Designing a Minibinder for a Cyanobacterial Acetyltransferase

The target is an acetyltransferase from Cyanobacteriota, or possibly one domain of it: MANSDNATPDTNDITPQDVADTIEELQQYRERLLNETLNTAQRAKMKKSAVLKKLEPELERIDAILEQLRNRQAELTQNN

The starting design is this minibinder: SKEERVLRKVEKLLKKLKPYMKDKYIKEAKELAKKFIEAVKAGDKKKGQKYLDKIRKVLIDNIADPNSSAEAIDILTKIVKALAKALRN

Folding the sequences together gives this model.
Amino acid sequence: MANSDNATPDTNDITPQDVADTIEELQQYRERLLNETLNTAQRAKMKKSAVLKKLEPELERIDAILEQLRNRQAELTQNN
Amino acid sequence: SKEERVLRKVEKLLKKLKPYMKDKYIKEAKELAKKFIEAVKAGDKKKGQKYLDKIRKVLIDNIADPNSSAEAIDILTKIVKALAKALRN
């Protein structure tokens, strides 16, 4: 109902469902990235541990963003 | 077109991401978004998903500090939402 603040950043338009959808999509992306890395290791006859170690920084950033999304989701749900 | 509206929305959101990301990565994400829209217009969902994954990777890899800014996370959420919705429809 209220368009009380038309100049505010779009952050006020975020709903708990928007965050949940993004978490799901990011988790699916993480799974695809991991599976492709393991498939590449298999085709290249590389050790899985070595290839996973190279992927580790990206997985850590994804996990950090997932944590922030979960925190954001909790904030939006708590204010309901 | 509705696809061009999505592209303009994403470009606007990318501008809001400037405090959190170097301009060269914003430019890269914008170019990928254009290719994403081309794939969606063509009905090529597989290519569209490929470009969405590339956009997500650019944003994740190059956002300055995801632990320190709810605004950046909210902008990321809006970009991903708009692109995923466009791919689904």

All structures and binding outcomes described here are computed predictions rather than measurements.

The first candidate carries N67K, in a binder loop where N67 hydrogen-bonds to target Q68. Predicted binding is essentially unchanged, and the starting design is kept. The lysine finds no steady partner, which suggests that the original hydrogen bond contributes little.

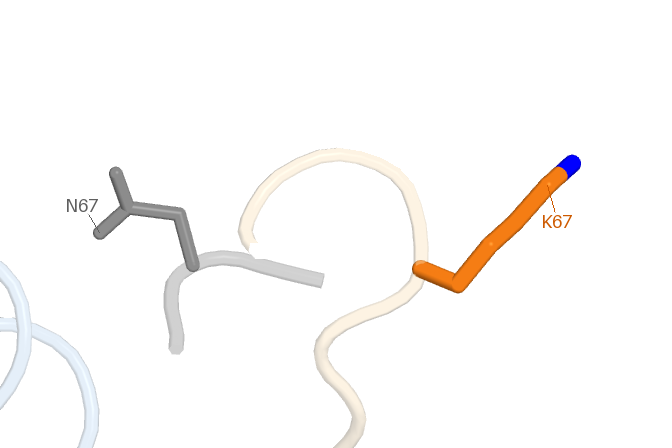
N67K, with the old binder overlaid on the new pose, the old side chain gray and the new one orange; target residues, blue in these close-ups, are too distant to appear here. Here and below, any dashes link polar atoms that lie close in one sampled model; the discussion ignores those that don't recur across predictions.

The next candidate combines T77I+A84G, both in binder helix 4. T77 packs against target I14, D18 and T22, while A84 only grazes target E25. Predicted affinity is higher, and this becomes the best design so far. I77 keeps the threonine's contacts and reaches target L69, which binder I73 no longer touches; G84 has no steady contact. Replacing a hydroxyl with hydrocarbon probably suits this largely nonpolar patch, although the two mutations cannot be credited separately.

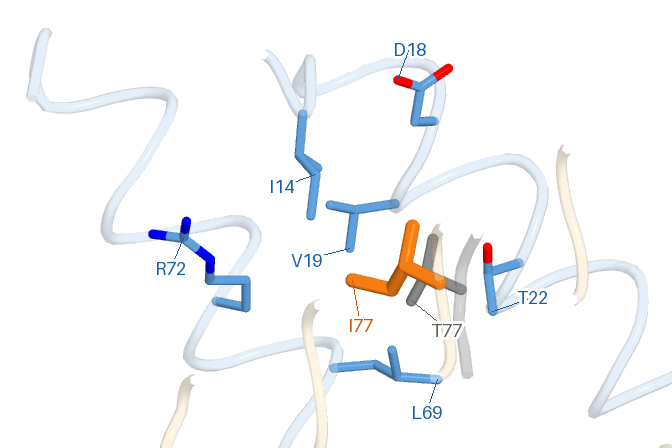
T77I among target I14, D18, V19, T22, L69 and R72.

In I60Y+I73T, two binder isoleucines change. I60, in helix 3, packs against target L26, R61, I62 and I65, with a backbone hydrogen bond to that arginine; I73, in helix 4, touches target I65 and Q68. The pair is computed to be roughly neutral and is not kept. Y60 retains only target I65, T73 shifts to target R72, and binder R56 loses target L26. The contacts do not explain why so much rearrangement costs so little.

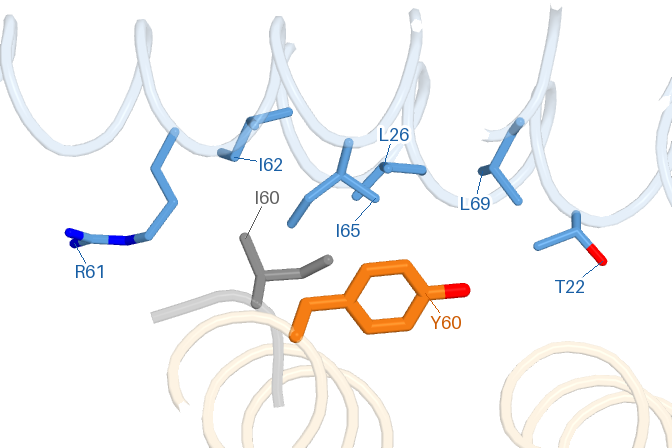
I60Y near target L26, R61, I62 and I65.

K16H+I77A alters binder K16, which lies in helix 1 without a steady target contact, and I77, which touches target I14, D18, T22 and L69. Predicted binding is reduced, and the candidate is dropped. The complex cannot be modelled with confidence, so no new contacts can be assigned. Alanine probably leaves the patch underfilled, though an effect of H16 on the binder's fold cannot be excluded.

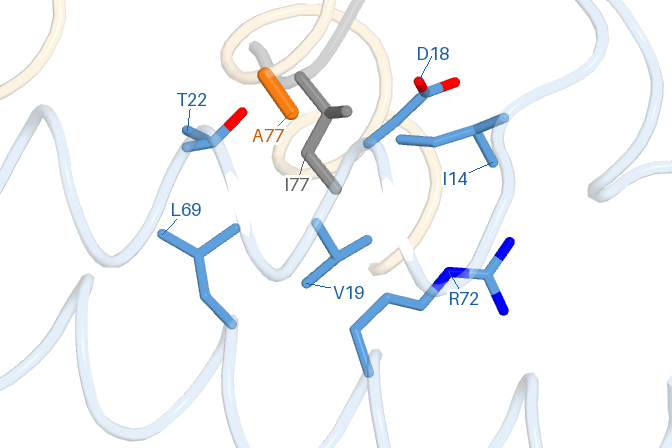
I77A with target I14, D18, V19, T22, L69 and R72.

Next comes A64F+K78Q. Binder loop residue A64 brushes target R61, while K78, in helix 4, lies against target N12 and I14 and hydrogen-bonds to the asparagine's backbone. Predicted affinity stays about level, so neither mutation is retained. F64 still only brushes the arginine, and Q78 keeps just target I14. The ring apparently finds little to cover, and the lysine's hydrogen bond seems dispensable.

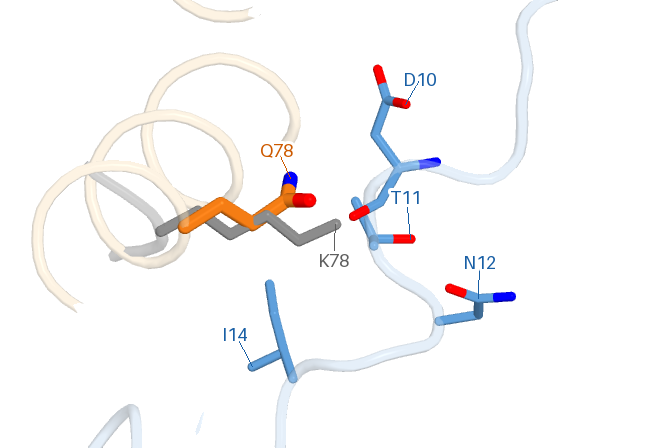
K78Q beside target D10, T11, N12 and I14.

N62Y+A64V changes binder loop residues that both make only glancing contact with target R61. The modelled interface is about as good as before, and the best design so far stands. Y62 remains marginal, whereas V64 packs against target I65 and forms a backbone hydrogen bond to target R61. Binder R56 loses target L26, perhaps offsetting these gains.

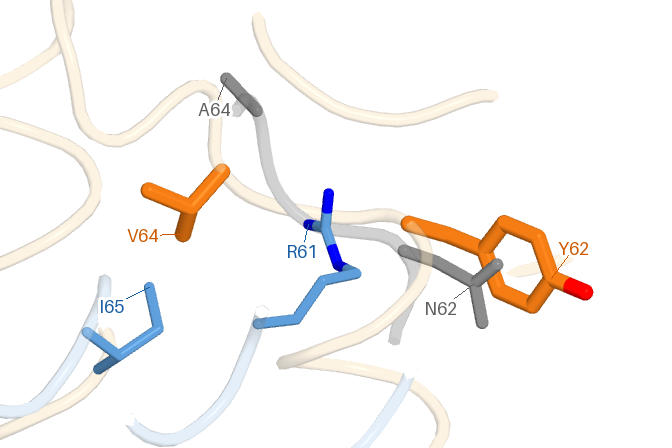
N62Y+A64V near target R61 and I65.

The following candidate is I63Q+I77V. Binder I63, in the loop, makes a backbone hydrogen bond to target R61, and I77 rests on target I14, D18, T22 and L69. The modelled interface improves, and both mutations are carried forward. Q63 only skims target I65, and V77 keeps the isoleucine's partners except L69. Elsewhere, binder Q49 gains target R32, binder I73 gains target R72, and binder R56 loses target L26. A compact branched side chain may let the helices settle better, but the contacts offer no clear explanation, and either mutation could be responsible.

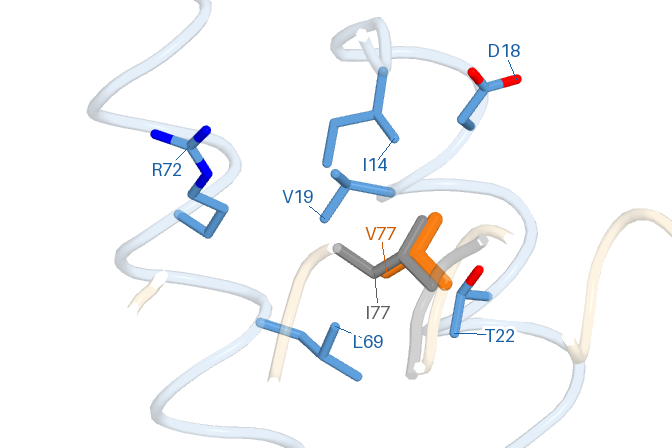
I77V among target I14, D18, V19, T22, L69 and R72.

I73A shortens a binder side chain that now packs against target Q68 and R72. Predicted affinity is far lower, and isoleucine stays. No reliable binding arrangement emerges. Since threonine was tolerated here alongside I60Y, the position seems to need some bulk, perhaps a branched side chain, more than strictly nonpolar chemistry.

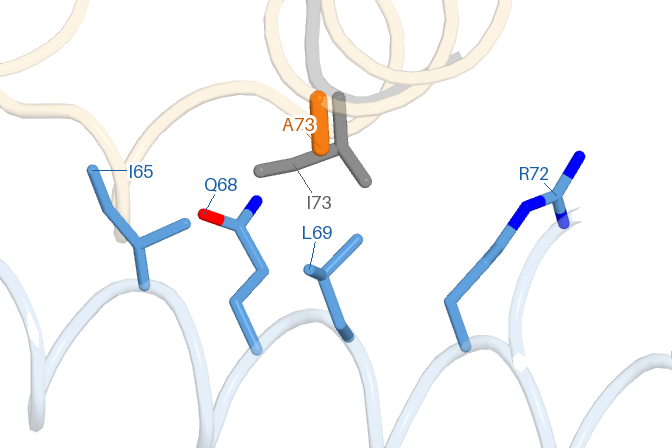
I73A facing target I65, Q68, L69 and R72.

With D61V, helix 3 of the binder gives up an aspartate that forms a salt bridge with target R61 but sits near the like-charged target E58. Predicted binding is effectively unchanged, and the mutation is set aside. V61 packs against target E58. Removing an attraction and a repulsion together plausibly leaves the balance where it was.

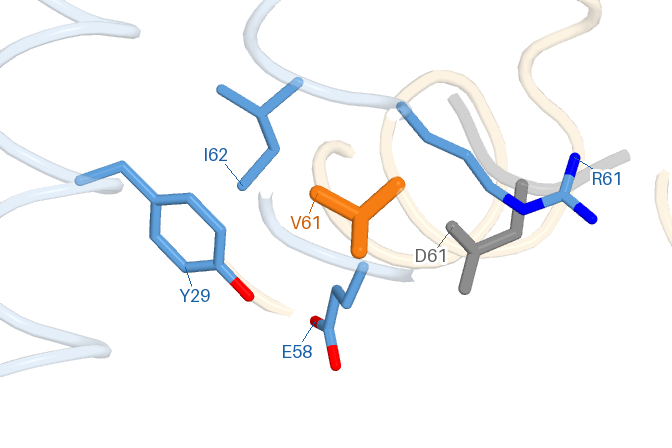
D61V near target Y29, E58, R61 and I62.

K57F+V77A replaces the binder's helix 3 lysine that pairs with target E58, along with the valine lying on target I14, D18 and T22. The combination is computed to be strongly unfavorable and is discarded. The model cannot place the binder with confidence. Alanine at 77 has again accompanied a decline, consistent with an underfilled patch, but losing the lysine's charge may also matter.

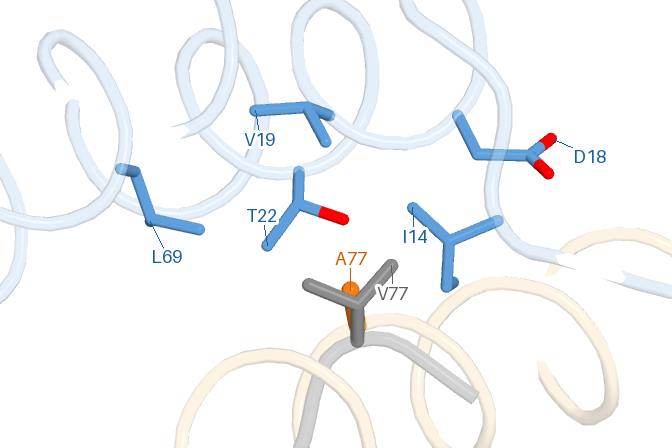
V77A with target I14, D18, V19, T22 and L69.

In D53F, the binder's helix 3 aspartate packs against target Y29 and forms a salt bridge with target R32. The modelled interface deteriorates, so D53 is kept. F53 touches target Y29 and L33, but the salt bridge is gone, binder Q49 and R56 draw away from target R32, and binder I60 loses target R61. The added nonpolar contact apparently cannot repay the lost charge pairing and the disturbed neighbors.

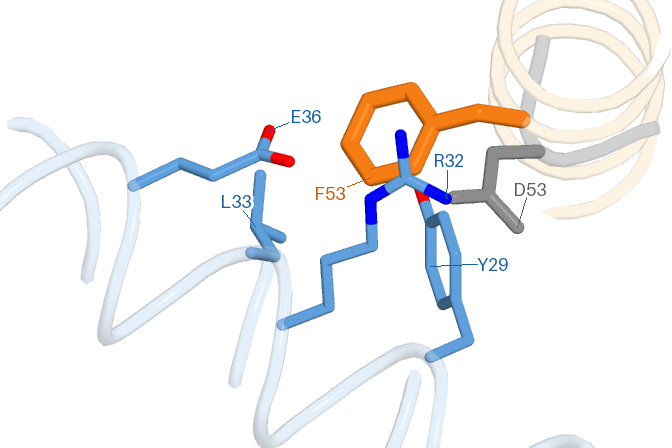
D53F beside target Y29, R32, L33 and E36.

Q49H changes a binder helix 3 glutamine that rests against target R32. Predicted affinity scarcely moves, and the mutation is not adopted. H49 has no steady partner, while binder D61 gains packing with target E58 and binder I73 with target L69. The glutamine's contact is probably peripheral.

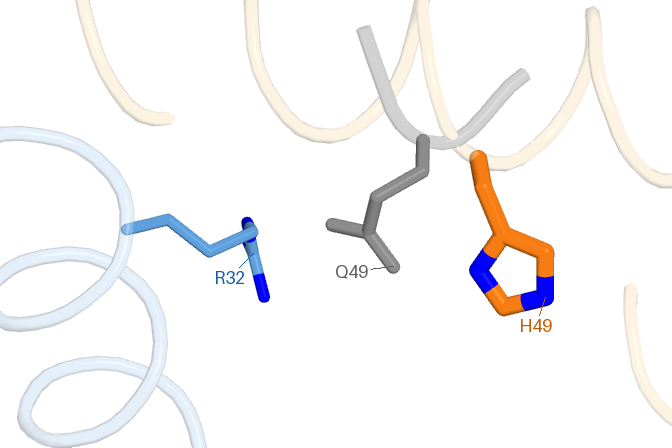
Q49H near target R32.

D74E lengthens a binder helix 4 aspartate that touches target I14 and forms a salt bridge with target R72. Predicted binding is sharply reduced, and D74 remains. The resulting complex is too uncertain to read contacts from. Because the charge is preserved, geometry is the likely problem: an extra methylene may carry the carboxylate out of position or crowd the site.

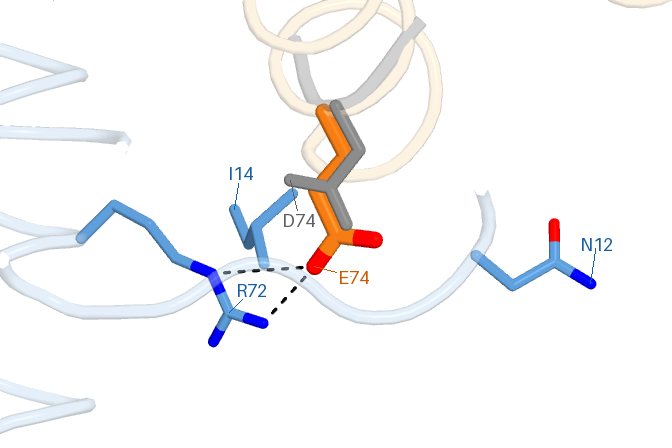
D74E with target N12, I14 and R72.

The candidate I60A+D61E alters neighbors in the binder. I60 packs against target L26, R61 and I65, and D61 pairs with target R61 close to target E58. Predicted affinity is lower, and the pair is rejected. A60 only grazes target R61 and I65. E61 touches the arginine without a salt bridge and stays near the target glutamate, while binder V80 gains target T22. Lost nonpolar packing and a poorer charge balance could each contribute.

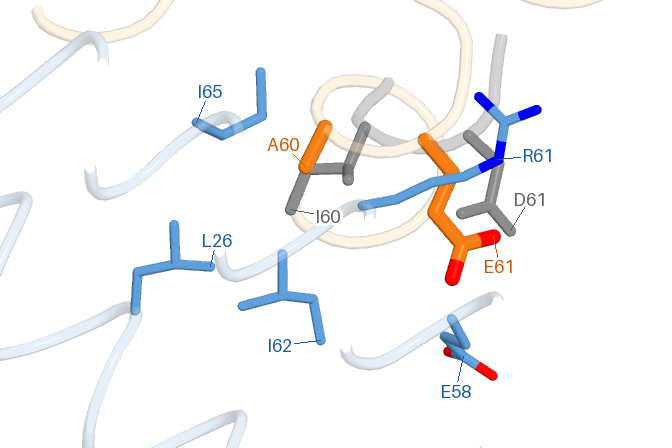
I60A+D61E facing target L26, E58, R61, I62 and I65.

K81D+R88F changes basic residues in binder helix 4: K81 packs against target D18 and forms a salt bridge with it, and R88 pairs with target E25. The modelled interface deteriorates badly, and neither mutation is kept. D81 puts negative charge beside target D18, and F88 has no steady contact. Binder Q49, I60 and I73 also lose target R32, L26 and R72, respectively. These acidic target residues seem to favor positive partners, though each mutation's share is unknown.

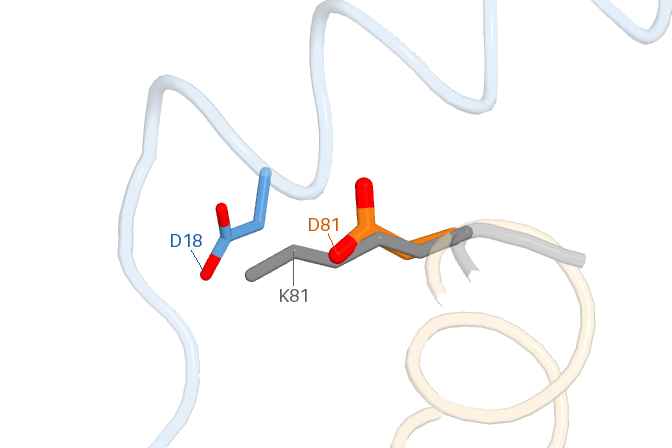
K81D next to target D18.

In D61E+K78H, binder D61 starts out paired with target R61 near target E58, and K78 lies against target N12 and I14, hydrogen-bonding to the asparagine's backbone. This is computed to be highly unfavorable, leaving the best design so far in place. E61 packs against target E58 and R61, keeping the repulsion without the salt bridge. H78 touches target D13 and I14, and binder Q49 loses target R32. Since valine at 61 and glutamine at 78 were tolerated, lost bonds alone are an unlikely cause; uncompensated repulsion or an ill-fitting ring may be responsible.

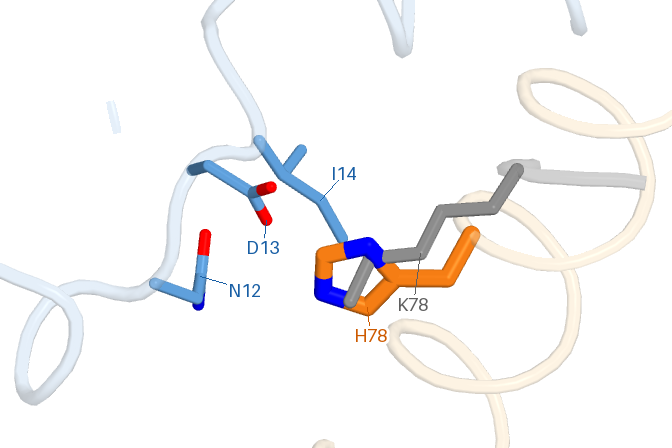
K78H beside target N12, D13 and I14.

K57I+V77S revisits the binder lysine paired with target E58 and the valine packed against target I14, D18 and T22. Predicted affinity is much lower, and the candidate is discarded. No dependable model of the complex results. Serine, like alanine, lacks the branching shared by threonine, isoleucine and valine, and may fill the site poorly. The lost salt bridge at 57 is another possible cause.

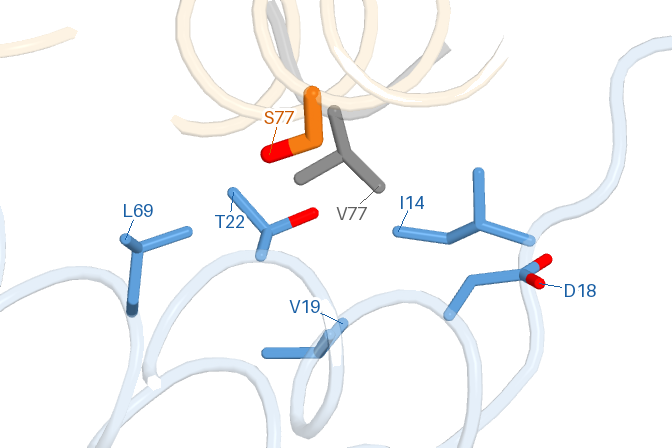
V77S, overlaid on the earlier design's pose, with target I14, D18, V19, T22 and L69.

D74R reverses the charge of the binder aspartate that contacts target I14 and pairs with target R72. Predicted binding is greatly reduced, so the aspartate is retained. Again the binder's placement is uncertain. Arginine would be expected to repel target R72, and together with the glutamate result this points to a need for a short acidic side chain.

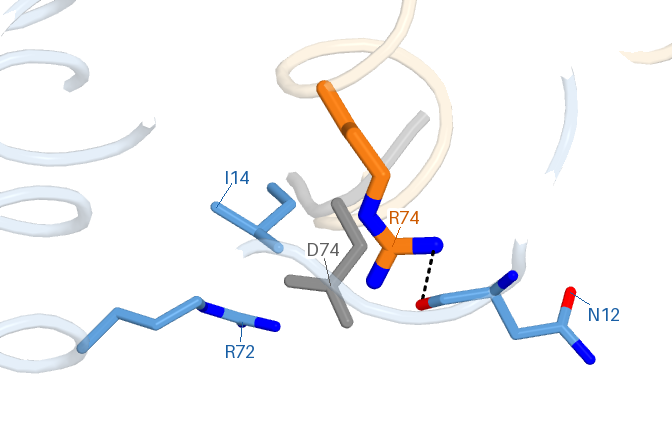
D74R with target N12, I14 and R72.

R56I changes a binder helix 3 arginine that forms a salt bridge with target E25 and packs against target Y29, but lies near the positive target R32. Predicted affinity is far higher, and the mutation is kept. I56 packs against target L26 and Y29. Binder Q49 gains a hydrogen bond to target E25 and binder V77 reaches target V19, although binder D53 now sits near the like-charged target E25. Covering a nonpolar surface and relieving the repulsion between arginines probably outweigh the lost salt bridge.

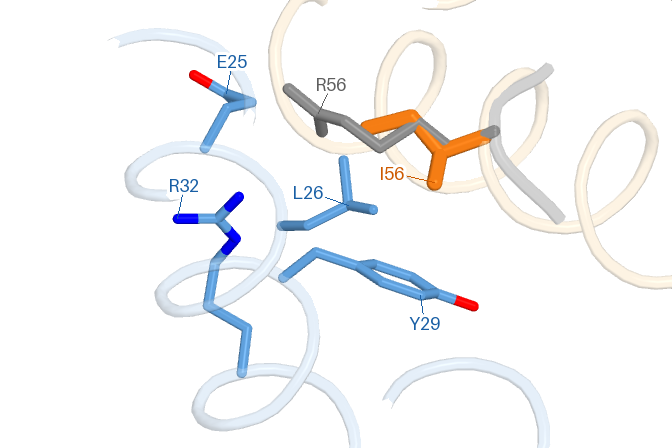
R56I among target E25, L26, Y29 and R32.

The best design overall carries R56I+I63Q+T77V+A84G. Its interface is modelled with confidence, and its predicted binding is greatly improved over the start. Its sequence is: SKEERVLRKVEKLLKKLKPYMKDKYIKEAKELAKKFIEAVKAGDKKKGQKYLDKIIKVLIDNQADPNSSAEAIDILVKIVKALGKALRN

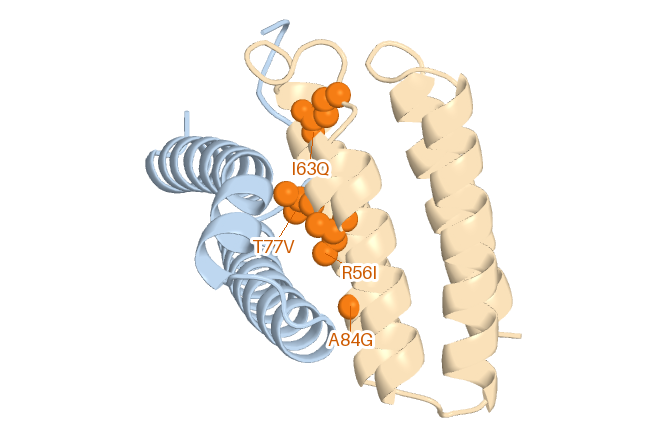
The final complex, with the target pale blue, the binder pale orange and side chains that differ from the start shown as orange spheres.

For this target, the predictions favor branched nonpolar side chains along binder helices 3 and 4: I56 against target L26 and Y29, I60 against target L26, R61, I62 and I65, I73 against target Q68 and R72, and V77 against target I14, D18, V19 and T22. Around this packing they favor complementary charges, most clearly binder D53 with target R32 and binder D74 with target R72. Binder K57, K81 and R88, paired with target E58, D18 and E25 respectively, also appear worth keeping, though they were changed only in combinations. Binder positions 49, 62, 64 and 67 seem more permissive.

The predictions argue against arginine at binder position 56, phenylalanine at 53, alanine at 73, and a longer or positive side chain at 74. With less certainty, they also disfavor alanine at 60, alanine or serine at 77, glutamate at 61, histidine at 78 and negative charge at 81.